# Swapping side chains on a minibinder for triosephosphate isomerase

A tyrosine on a surface helix sat at the centre of this site on bacterial triosephosphate isomerase, with charged residues on either side. A 68-residue minibinder lay across it. All structures and binding effects described here were computed, not measured.

Target sequence: MIDLSHFTSFFIANWKLNGSFQFIDNFTEFLKVPKTAKNCITLCPPNLYLNYLQLKKGDFKLGAQDCSYFDEGAYTGEISAKMLVESQVEFCIVGHSERRQYFSESNQIVRQKADKLIKNNIIPIICIGETLDQKNQKITNKVLKNQIYESVPEISNNLNTIIAYEPIWAIGTGLTPTLEEIKNSHNYIRNLDKKFLEFKILYGGSVNAKNSKQLMGIEGVDGALIGGSSLKVDVFNEIIS

Starting binder: MTRDEMRGELARMQAEVDRMSAEIDARFGPGGSGDEGWTEEQEEQWREDHYALQRAKDPAFDLQPKLN

A model of the two together, with the target as the first chain:
């Protein structure tokens, strides 16, 4: 299992449903991973491209965008945590808002996936976040607490699990919480229990080259989960610099 | 185990989960937490009860795919 204590900042490129062999060739040719050992840079392509990306030389880590909670068997189309280990995957996004929304993934499903990943020495990146309606109803904290305790395995600790806070209304919309709102939500999550005090907690709203330094300067923000801005290598280079 | 026996077991497991969830709601209020008025002991007890509830969900979760 990768040693999270070695890093102070985490940058996760979630390519979502994008990529090609040519895209990967170009991206990896021009990717400029900072020389500091303190930044952990992870690329998360569609599963089909994990092995191809693994063959590219670089100081980046590999992540998956999802996995099965099953080990093997009659589950056509699924990719197990064991298969990800063979591809040298070190991180796996679970519970991304798009999966919760479009594929009806429950907190329990997310917890089962995360538990399987930890048991296979892969770091789950567990995504949580409130909808706009929940924010407007002023129940954000209640929603986040329930998502944490239902989605995060009991065996999770600061060395085997990363949390990503992604307010759903901010993903890909150009809308961003205020810096104070981000700080308050990260602090709320971190202070739910003593076990979370040292957890890495990433921000995953509309992160771009223009706002990334400001976002990374917020106390309690340990990095970013980056979507659309991760698809242009020159933009991504500016974010992770 | 037969499919009928699995269906009966699944129903029993779900009933137990429902009972435990209701007990937590009765002790701590529906929807749990976020309440700053709780003592550290109340928060700790809620966490313990909550983890026990999550563990109780595992047998049903493991069994359900065998019936699908």
């Amino acid at each position: 299992m990768i040693d999270l204590s070695h890093f102070t900042s985490f940058f996760i490129a979630n390519w979502k449903l994008n990529g090609s062999f040519q895209f990967i060739d170009n991206f990896t040719e021009f990717l400029k991973v900072p020389k500091t050992a303190k930044n952990c840079i992870t690329l998360c392509p569609p599963n089909l491209y994990l092995n191809y990306l693994q063959l590219k030389k670089g100081d980046f880590k590999l992540g998956a965008q999802d996995c099965s909670y099953f080990d093997e068997g009659a589950y056509t189309g699924e990719i197990s945590a064991k298969m990800l280990v063979e591809s040298q995957v070190e991180f796996c996004i679970v519970g991304h808002s798009e999966r919760r929304q479009y594929f009806s993934e429950s907190n329990q499903i997310v917890r089962q996936k995360a538990d399987k990943l930890i048991k296979n020495n892969i770091i789950p990146i567990i995504c949580i976040g409130e909808t706009l309606d929940q924010k407007n109803q002023k129940i954000t904290n209640k929603v986040l607490k329930n998502q944490i305790y239902e989605s995060v395995p009991e065996i999770s600790n600061n060395l085997n699990t990363i949390i990503a806070y992604e307010p759903i209304w901010a993903i890909g919309t150009g809308l961003t919480p205020t810096l104070e709102e981000i700080k308050n939500s990260h602090n709320y999550i971190r202070n739910l229990d003593k076990k979370f005090l040292e957890f890495k907690i990433l921000y995953g709203g509309s992160v771009n080259a223009k706002n990334s330094k400001q976002l990374m300067g917020i106390e309690g923000v340990d990095g970013a989960l980056i979507g659309g801005s991760s698809l242009k290598v020159d933009v991504f280079n500016e974010i992770i610099s | 185990m037969t499919r009928d026996e699995m269906r009966g077991e699944l129903a029993r497991m779900q009933a137990e989960v429902d009972r435990m969830s209701a007990e937590i709601d009765a002790r701590f209020g529906p929807g749990g937490s976020g309440d700053e008025g709780w003592t550290e002991e109340q928060e700790e007890q809620w966490r313990e009860d909550h983890y026990a509830l999550q563990r109780a969900k595992d047998p049903a979760f493991d069994l359900q795919p065998k019936l699908n």

That tyrosine was the target's Y149, and the binder's third helix surrounded it with W46, R47, H50 and Y51. Each design below was made from the current lead, the best binder so far, and compared with it. Residues numbered up to 68 belong to the binder, and higher numbers to the target.

## P65→V

The binder's P65, late in the third helix, rested against the target's F70. Putting valine there left predicted binding about as it was.

V65 still met F70, suggesting that either small nonpolar side chain could serve. Elsewhere, Q54 lost its backbone hydrogen bond to the target's R111, and K57 left Q108. The starting binder remained the current lead.

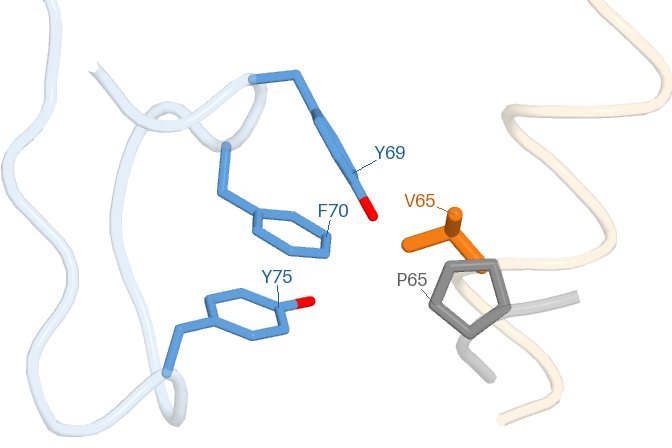
P65→V beside the target's Y69, F70 and Y75, with the old side chain gray, the new one orange and target residues blue. In every panel, a dashed line is a polar contact in that particular model; the text counts only contacts that most of the models share.

## D58→I

D58, on the third helix, formed a salt bridge with the target's R111 and a hydrogen bond with Q112. The isoleucine variant's predicted binding was far weaker than the current lead's.

No reliable placement on the target emerged, so there were no new contacts to read. Isoleucine offers neither a charge nor side-chain hydrogen bonds, which probably explained the loss. D58 stayed.

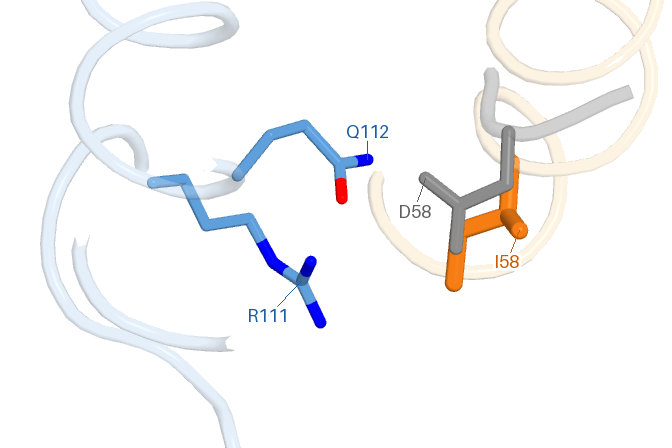
D58→I with the target's R111 and Q112.

## K57→E

The neighbouring K57 leaned on the target's Q108. What reversing its charge did was boost predicted binding.

E57 kept the Q108 contact and added a salt bridge to R111. Q54 also gained hydrogen bonds to the target's backbone at Y149 and V152 and met P153, while F61 lost touch with I109. An acid likely suited the positive R111 better than lysine had. This design became the current lead.

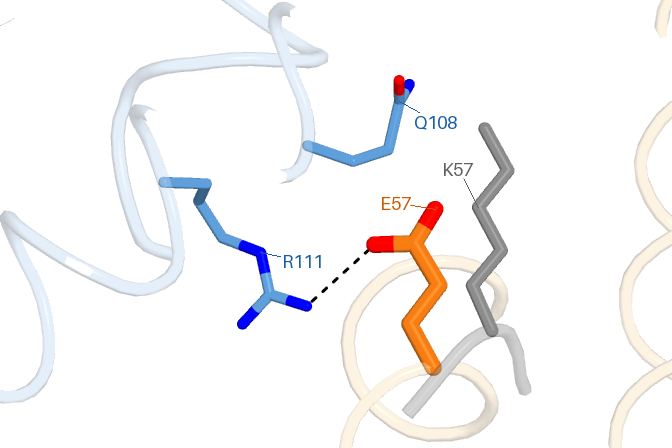
K57→E with the target's Q108 and R111.

## S33→Q, W46→M, R47→K and N68→L

S33, in the second helix, made a backbone hydrogen bond to the target's K142, and W46 covered K145 and Y149. R47 lay against Y149, paired with D193 and hydrogen-bonded to L192's backbone, while the terminal N68 grazed Y75. Following these swaps, the binder was predicted to bind more weakly.

Q33 only brushed K142, M46 had no lasting contact, and K47 kept Y149 and D193 but lost L192. L68 settled against Y75. Losing tryptophan's broad ring was a plausible cause, though no swap was isolated. None was kept.

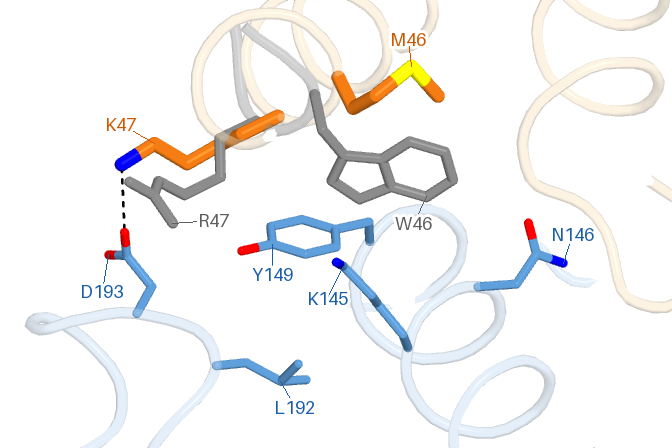
R47→K and W46→M with the target's K145, N146, Y149, L192 and D193.

## G32→A, G34→N, E57→Q and D58→F

The loop residue G32 skimmed the target's K142, and G34 had no stable partner. E57 and D58 both paired with R111, also contacting Q108 and Q112 respectively, and D58 sat near the like-charged D115. Together, these swaps greatly weakened predicted binding.

The complex could not be modelled with confidence. Removing the acids around R111 was the likeliest cause, in keeping with D58→I, but the glycine swaps could not be judged separately. The design was set aside.

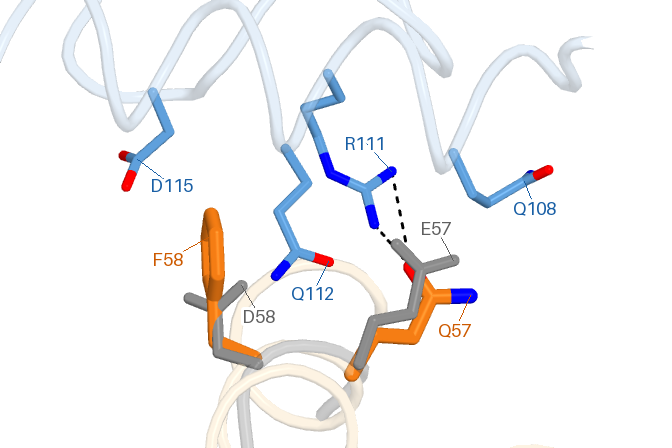
D58→F and E57→Q with the target's Q108, R111, Q112 and D115.

## H50→K

H50, midway along the third helix, pressed against the target's Y149 and E150. For the lysine variant, computed binding was on par with the current lead's.

K50 retained those contacts and formed a salt bridge with E150. N68 moved onto Y75, while Q54 left P153. An exposed salt bridge may barely repay the cost of taking its charges out of water. The swap was not adopted.

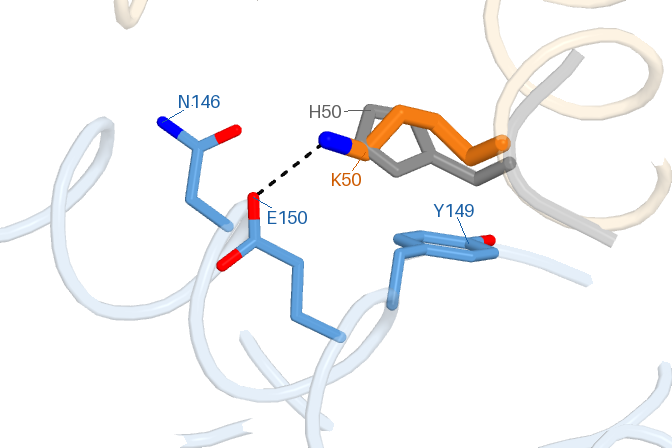
H50→K with the target's N146, Y149 and E150.

## R55→V

R55 reached from the third helix to form a salt bridge with the target's E154. What valine did here was sharply reduce predicted binding.

The variant had no trustworthy bound arrangement. Short and uncharged, valine could not replace the bridge, and its branching close to the backbone may also have strained the helix. R55 was retained.

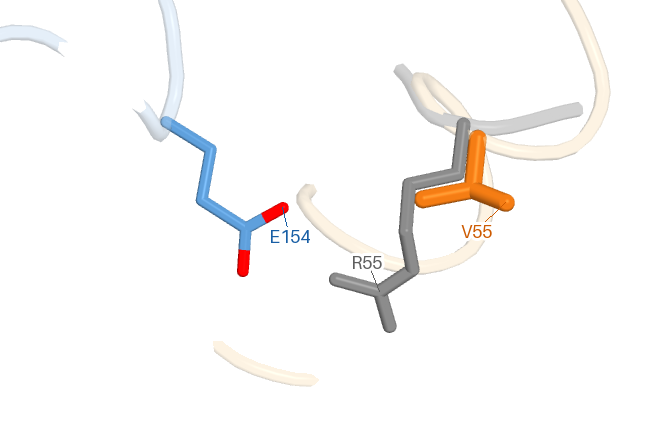
R55→V near the target's E154, with the variant laid onto the earlier design's pose.

## E43→A

E43, early in the third helix, paired with the target's K145. Once it was trimmed to alanine, the binder was expected to bind far more weakly.

A43 made no persistent contact, and Q54 slipped off P153. The size of the loss suggested that this salt bridge anchored its end of the helix. The current lead kept E43.

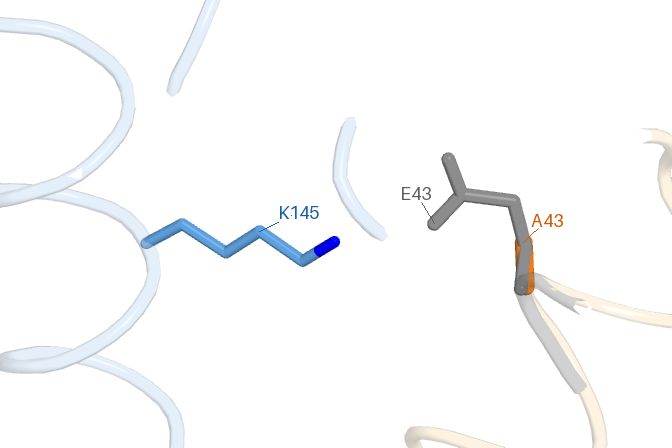
E43→A with the target's K145.

## G31→L

G31, in the loop before the second helix, lightly touched the target's K142 and N146. Leucine at this position weakened modelled binding.

L31 actually lay more fully against both residues, so the contacts did not explain the result. Perhaps a greasy side chain was a poor match for these polar neighbours. The swap was dropped.

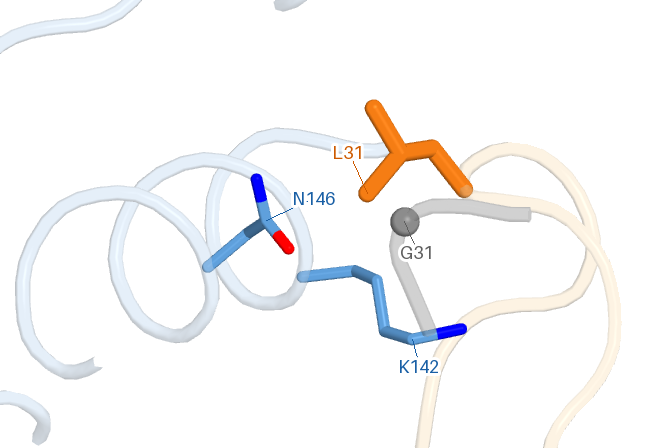
G31→L with the target's K142 and N146, the old binder laid onto the new pose.

## F61→K

F61, toward the end of the third helix, nestled against the target's Y69, Q108 and Q112. The lysine variant's predicted binding was weaker than the current lead's.

K61 kept Y69 and Q112 and paired with D115, but approached the target's positive K116 and K119. D58 also lost its hydrogen bond to Q112. Repulsion and the missing aromatic ring probably outweighed the new salt bridge, and F61 stayed.

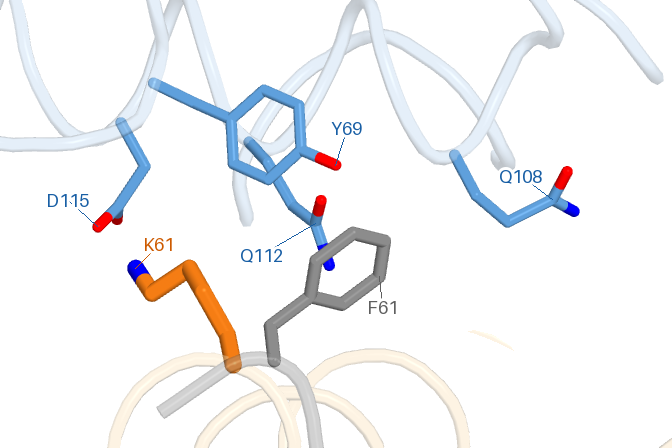
F61→K with the target's Y69, Q108, Q112 and D115.

## Q54→L

From the third helix, Q54 hydrogen-bonded to the target's backbone at Y149, V152 and E154. It also lay against R111 and P153, with a backbone hydrogen bond to R111. The effect of leucine was to reduce predicted binding.

L54 kept only the packing against R111. H50 gained a hydrogen bond to Y149's backbone, but Y51 lost its bond to K195. Because leucine is similar in size to glutamine, the missing amide seemed the likely problem. Q54 was kept.

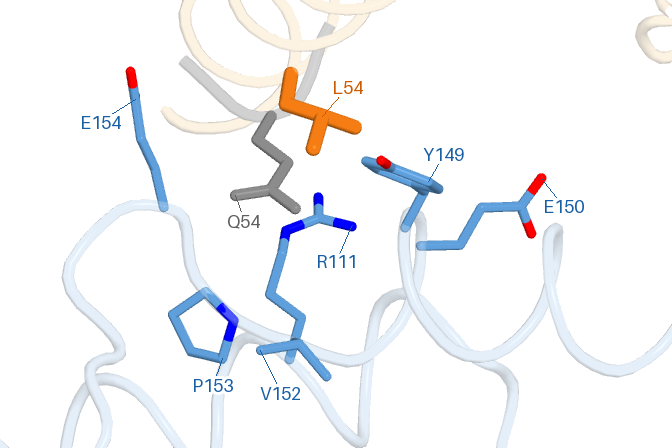
Q54→L with the target's R111, Y149, E150, V152, P153 and E154.

## G31→D, G37→N, H50→K and P65→V

G31 grazed the target's K142 and N146, while G37, in the second helix, had no regular partner. H50 met Y149 and E150, and P65 met F70. Following these swaps, the binder was predicted to bind more strongly.

D31 made a backbone hydrogen bond to N146, K50 added a salt bridge to E150, V65 stayed on F70, and N37 remained free of the target. The binder's unchanged D35 gained a salt bridge to K142.

H50→K and P65→V had each been neutral alone, so the gain may have come from the glycine swaps or from the combination. This design became the current lead, carrying all four swaps along with E57.

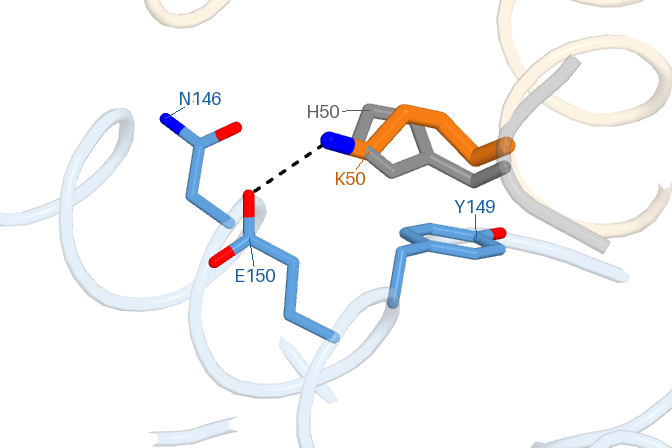
H50→K with the target's N146, Y149 and E150.

## Q42→D

Q42 sat early in the third helix without a consistent target contact. Aspartate there left predicted binding essentially unchanged.

D42 found no partner either, which probably explained the indifference, although D35 lost its salt bridge to the target's K145. The swap was not carried forward.

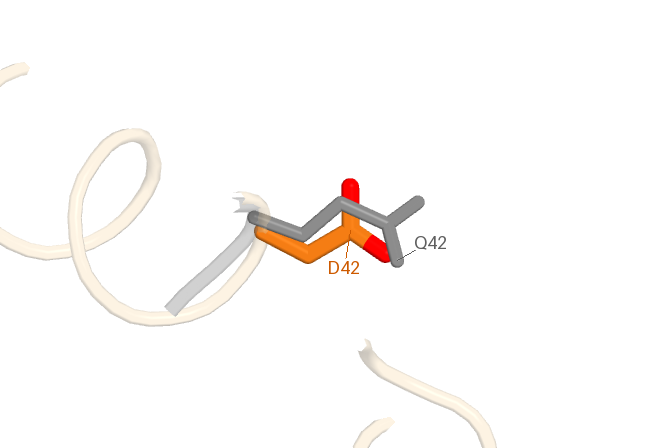
Q42→D, with no target residue close enough to be drawn.

## D35→N

D35, in the second helix, formed salt bridges with the target's K142 and K145. With asparagine, computed binding was weaker than the current lead's.

N35 merely brushed K145. Asparagine has nearly the shape of aspartate without its charge, so the comparison pointed to charge as what these lysines favored. D35 remained.

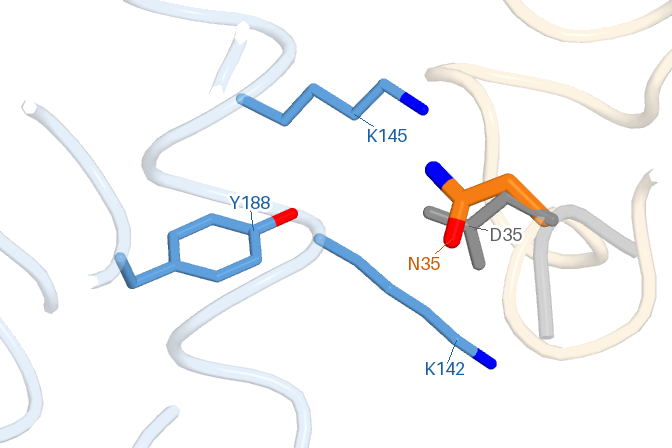
D35→N with the target's K142, K145 and Y188.

## D31→N

In the loop, D31 made a backbone hydrogen bond to the target's N146. What this swap did, basically, was leave predicted binding where it had been.

N31 preserved the bond and also rested against N146. Unlike at position 35, the charge appeared dispensable. The current lead was unchanged.

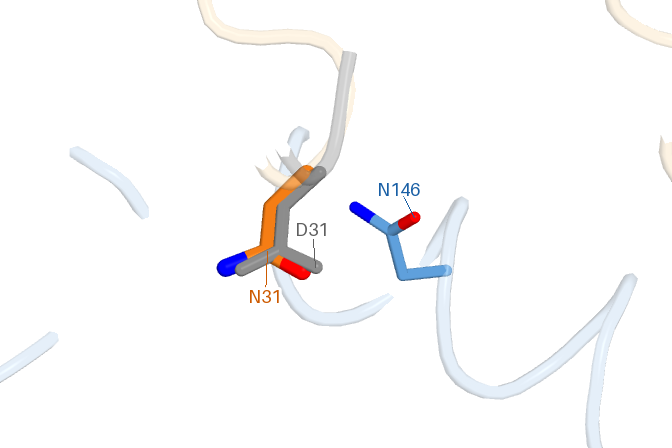
D31→N with the target's N146.

## D31→G

This design removed the side chain of the same D31, whose backbone bonded to the target's N146. After the return to glycine, the binder was expected to bind about as strongly as before.

G31 made the same bond, so aspartate was unlikely to have produced the earlier combined gain by itself. Glycine and small polar residues had all been tolerated here, whereas leucine had fared worse in an earlier lead. D31 stayed.

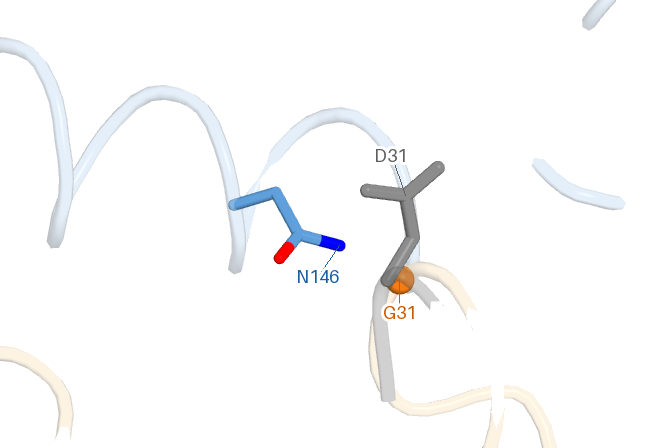
D31→G with the target's N146.

## G32→A

The next loop residue, G32, made only glancing contact with the target's K142. Alanine in its place strengthened predicted binding.

A32 tucked against K145. Its methyl group may have added packing while making the loop less flexible. The same swap had been part of the much weaker design containing E57→Q and D58→F, a reminder that a group's outcome does not judge each member. This design became the current lead.

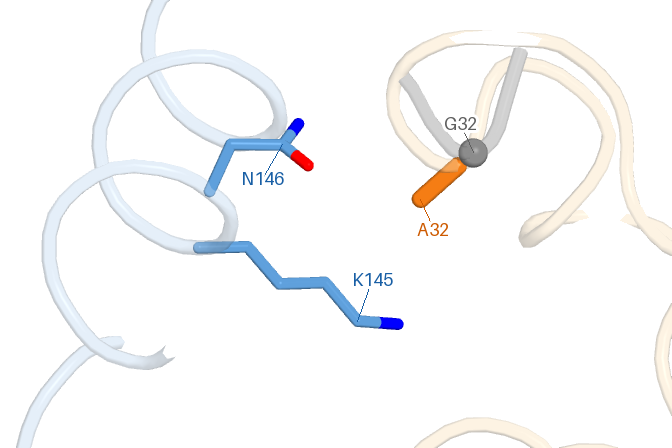
G32→A with the target's K145 and N146.

## The resulting binder

The best design overall carried G31→D, G32→A, G37→N, H50→K, K57→E and P65→V. Its predicted binding was far stronger than the starting binder's, and its interface was modelled with confidence.

Final binder: MTRDEMRGELARMQAEVDRMSAEIDARFGPDASGDENWTEEQEEQWREDKYALQRAEDPAFDLQVKLN

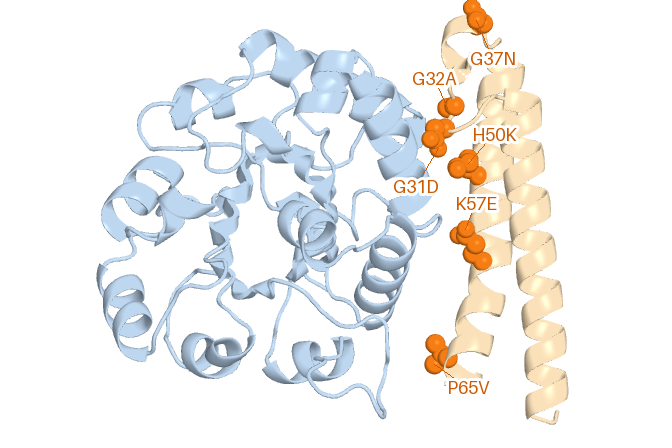
The whole final complex, with the target pale blue, the binder pale orange and side chains that differ from the start as orange spheres.

## What this target wants from a binder

The predictions favored acids facing the target's positive residues: binder positions 57 and 58 at R111, position 43 at K145, and position 35 at K142 and K145. They also favored arginine at 55, opposite the target's E154, and glutamine at 54 to hydrogen-bond with the target's backbone.

For packing, they preferred phenylalanine over lysine at 61, against the target's Y69, and alanine over glycine at 32, against K145. The binder's W46, R47 and Y51 still surrounded Y149 at the end, though none was tested alone. Positions 31, 42, 50 and 65 allowed some choice.

The changes to avoid, by these predictions, were removing the charges at 35, 43, 55 or 58, putting leucine at the polar contacts of 31 or 54, and bringing a positive charge near the target's K116 and K119.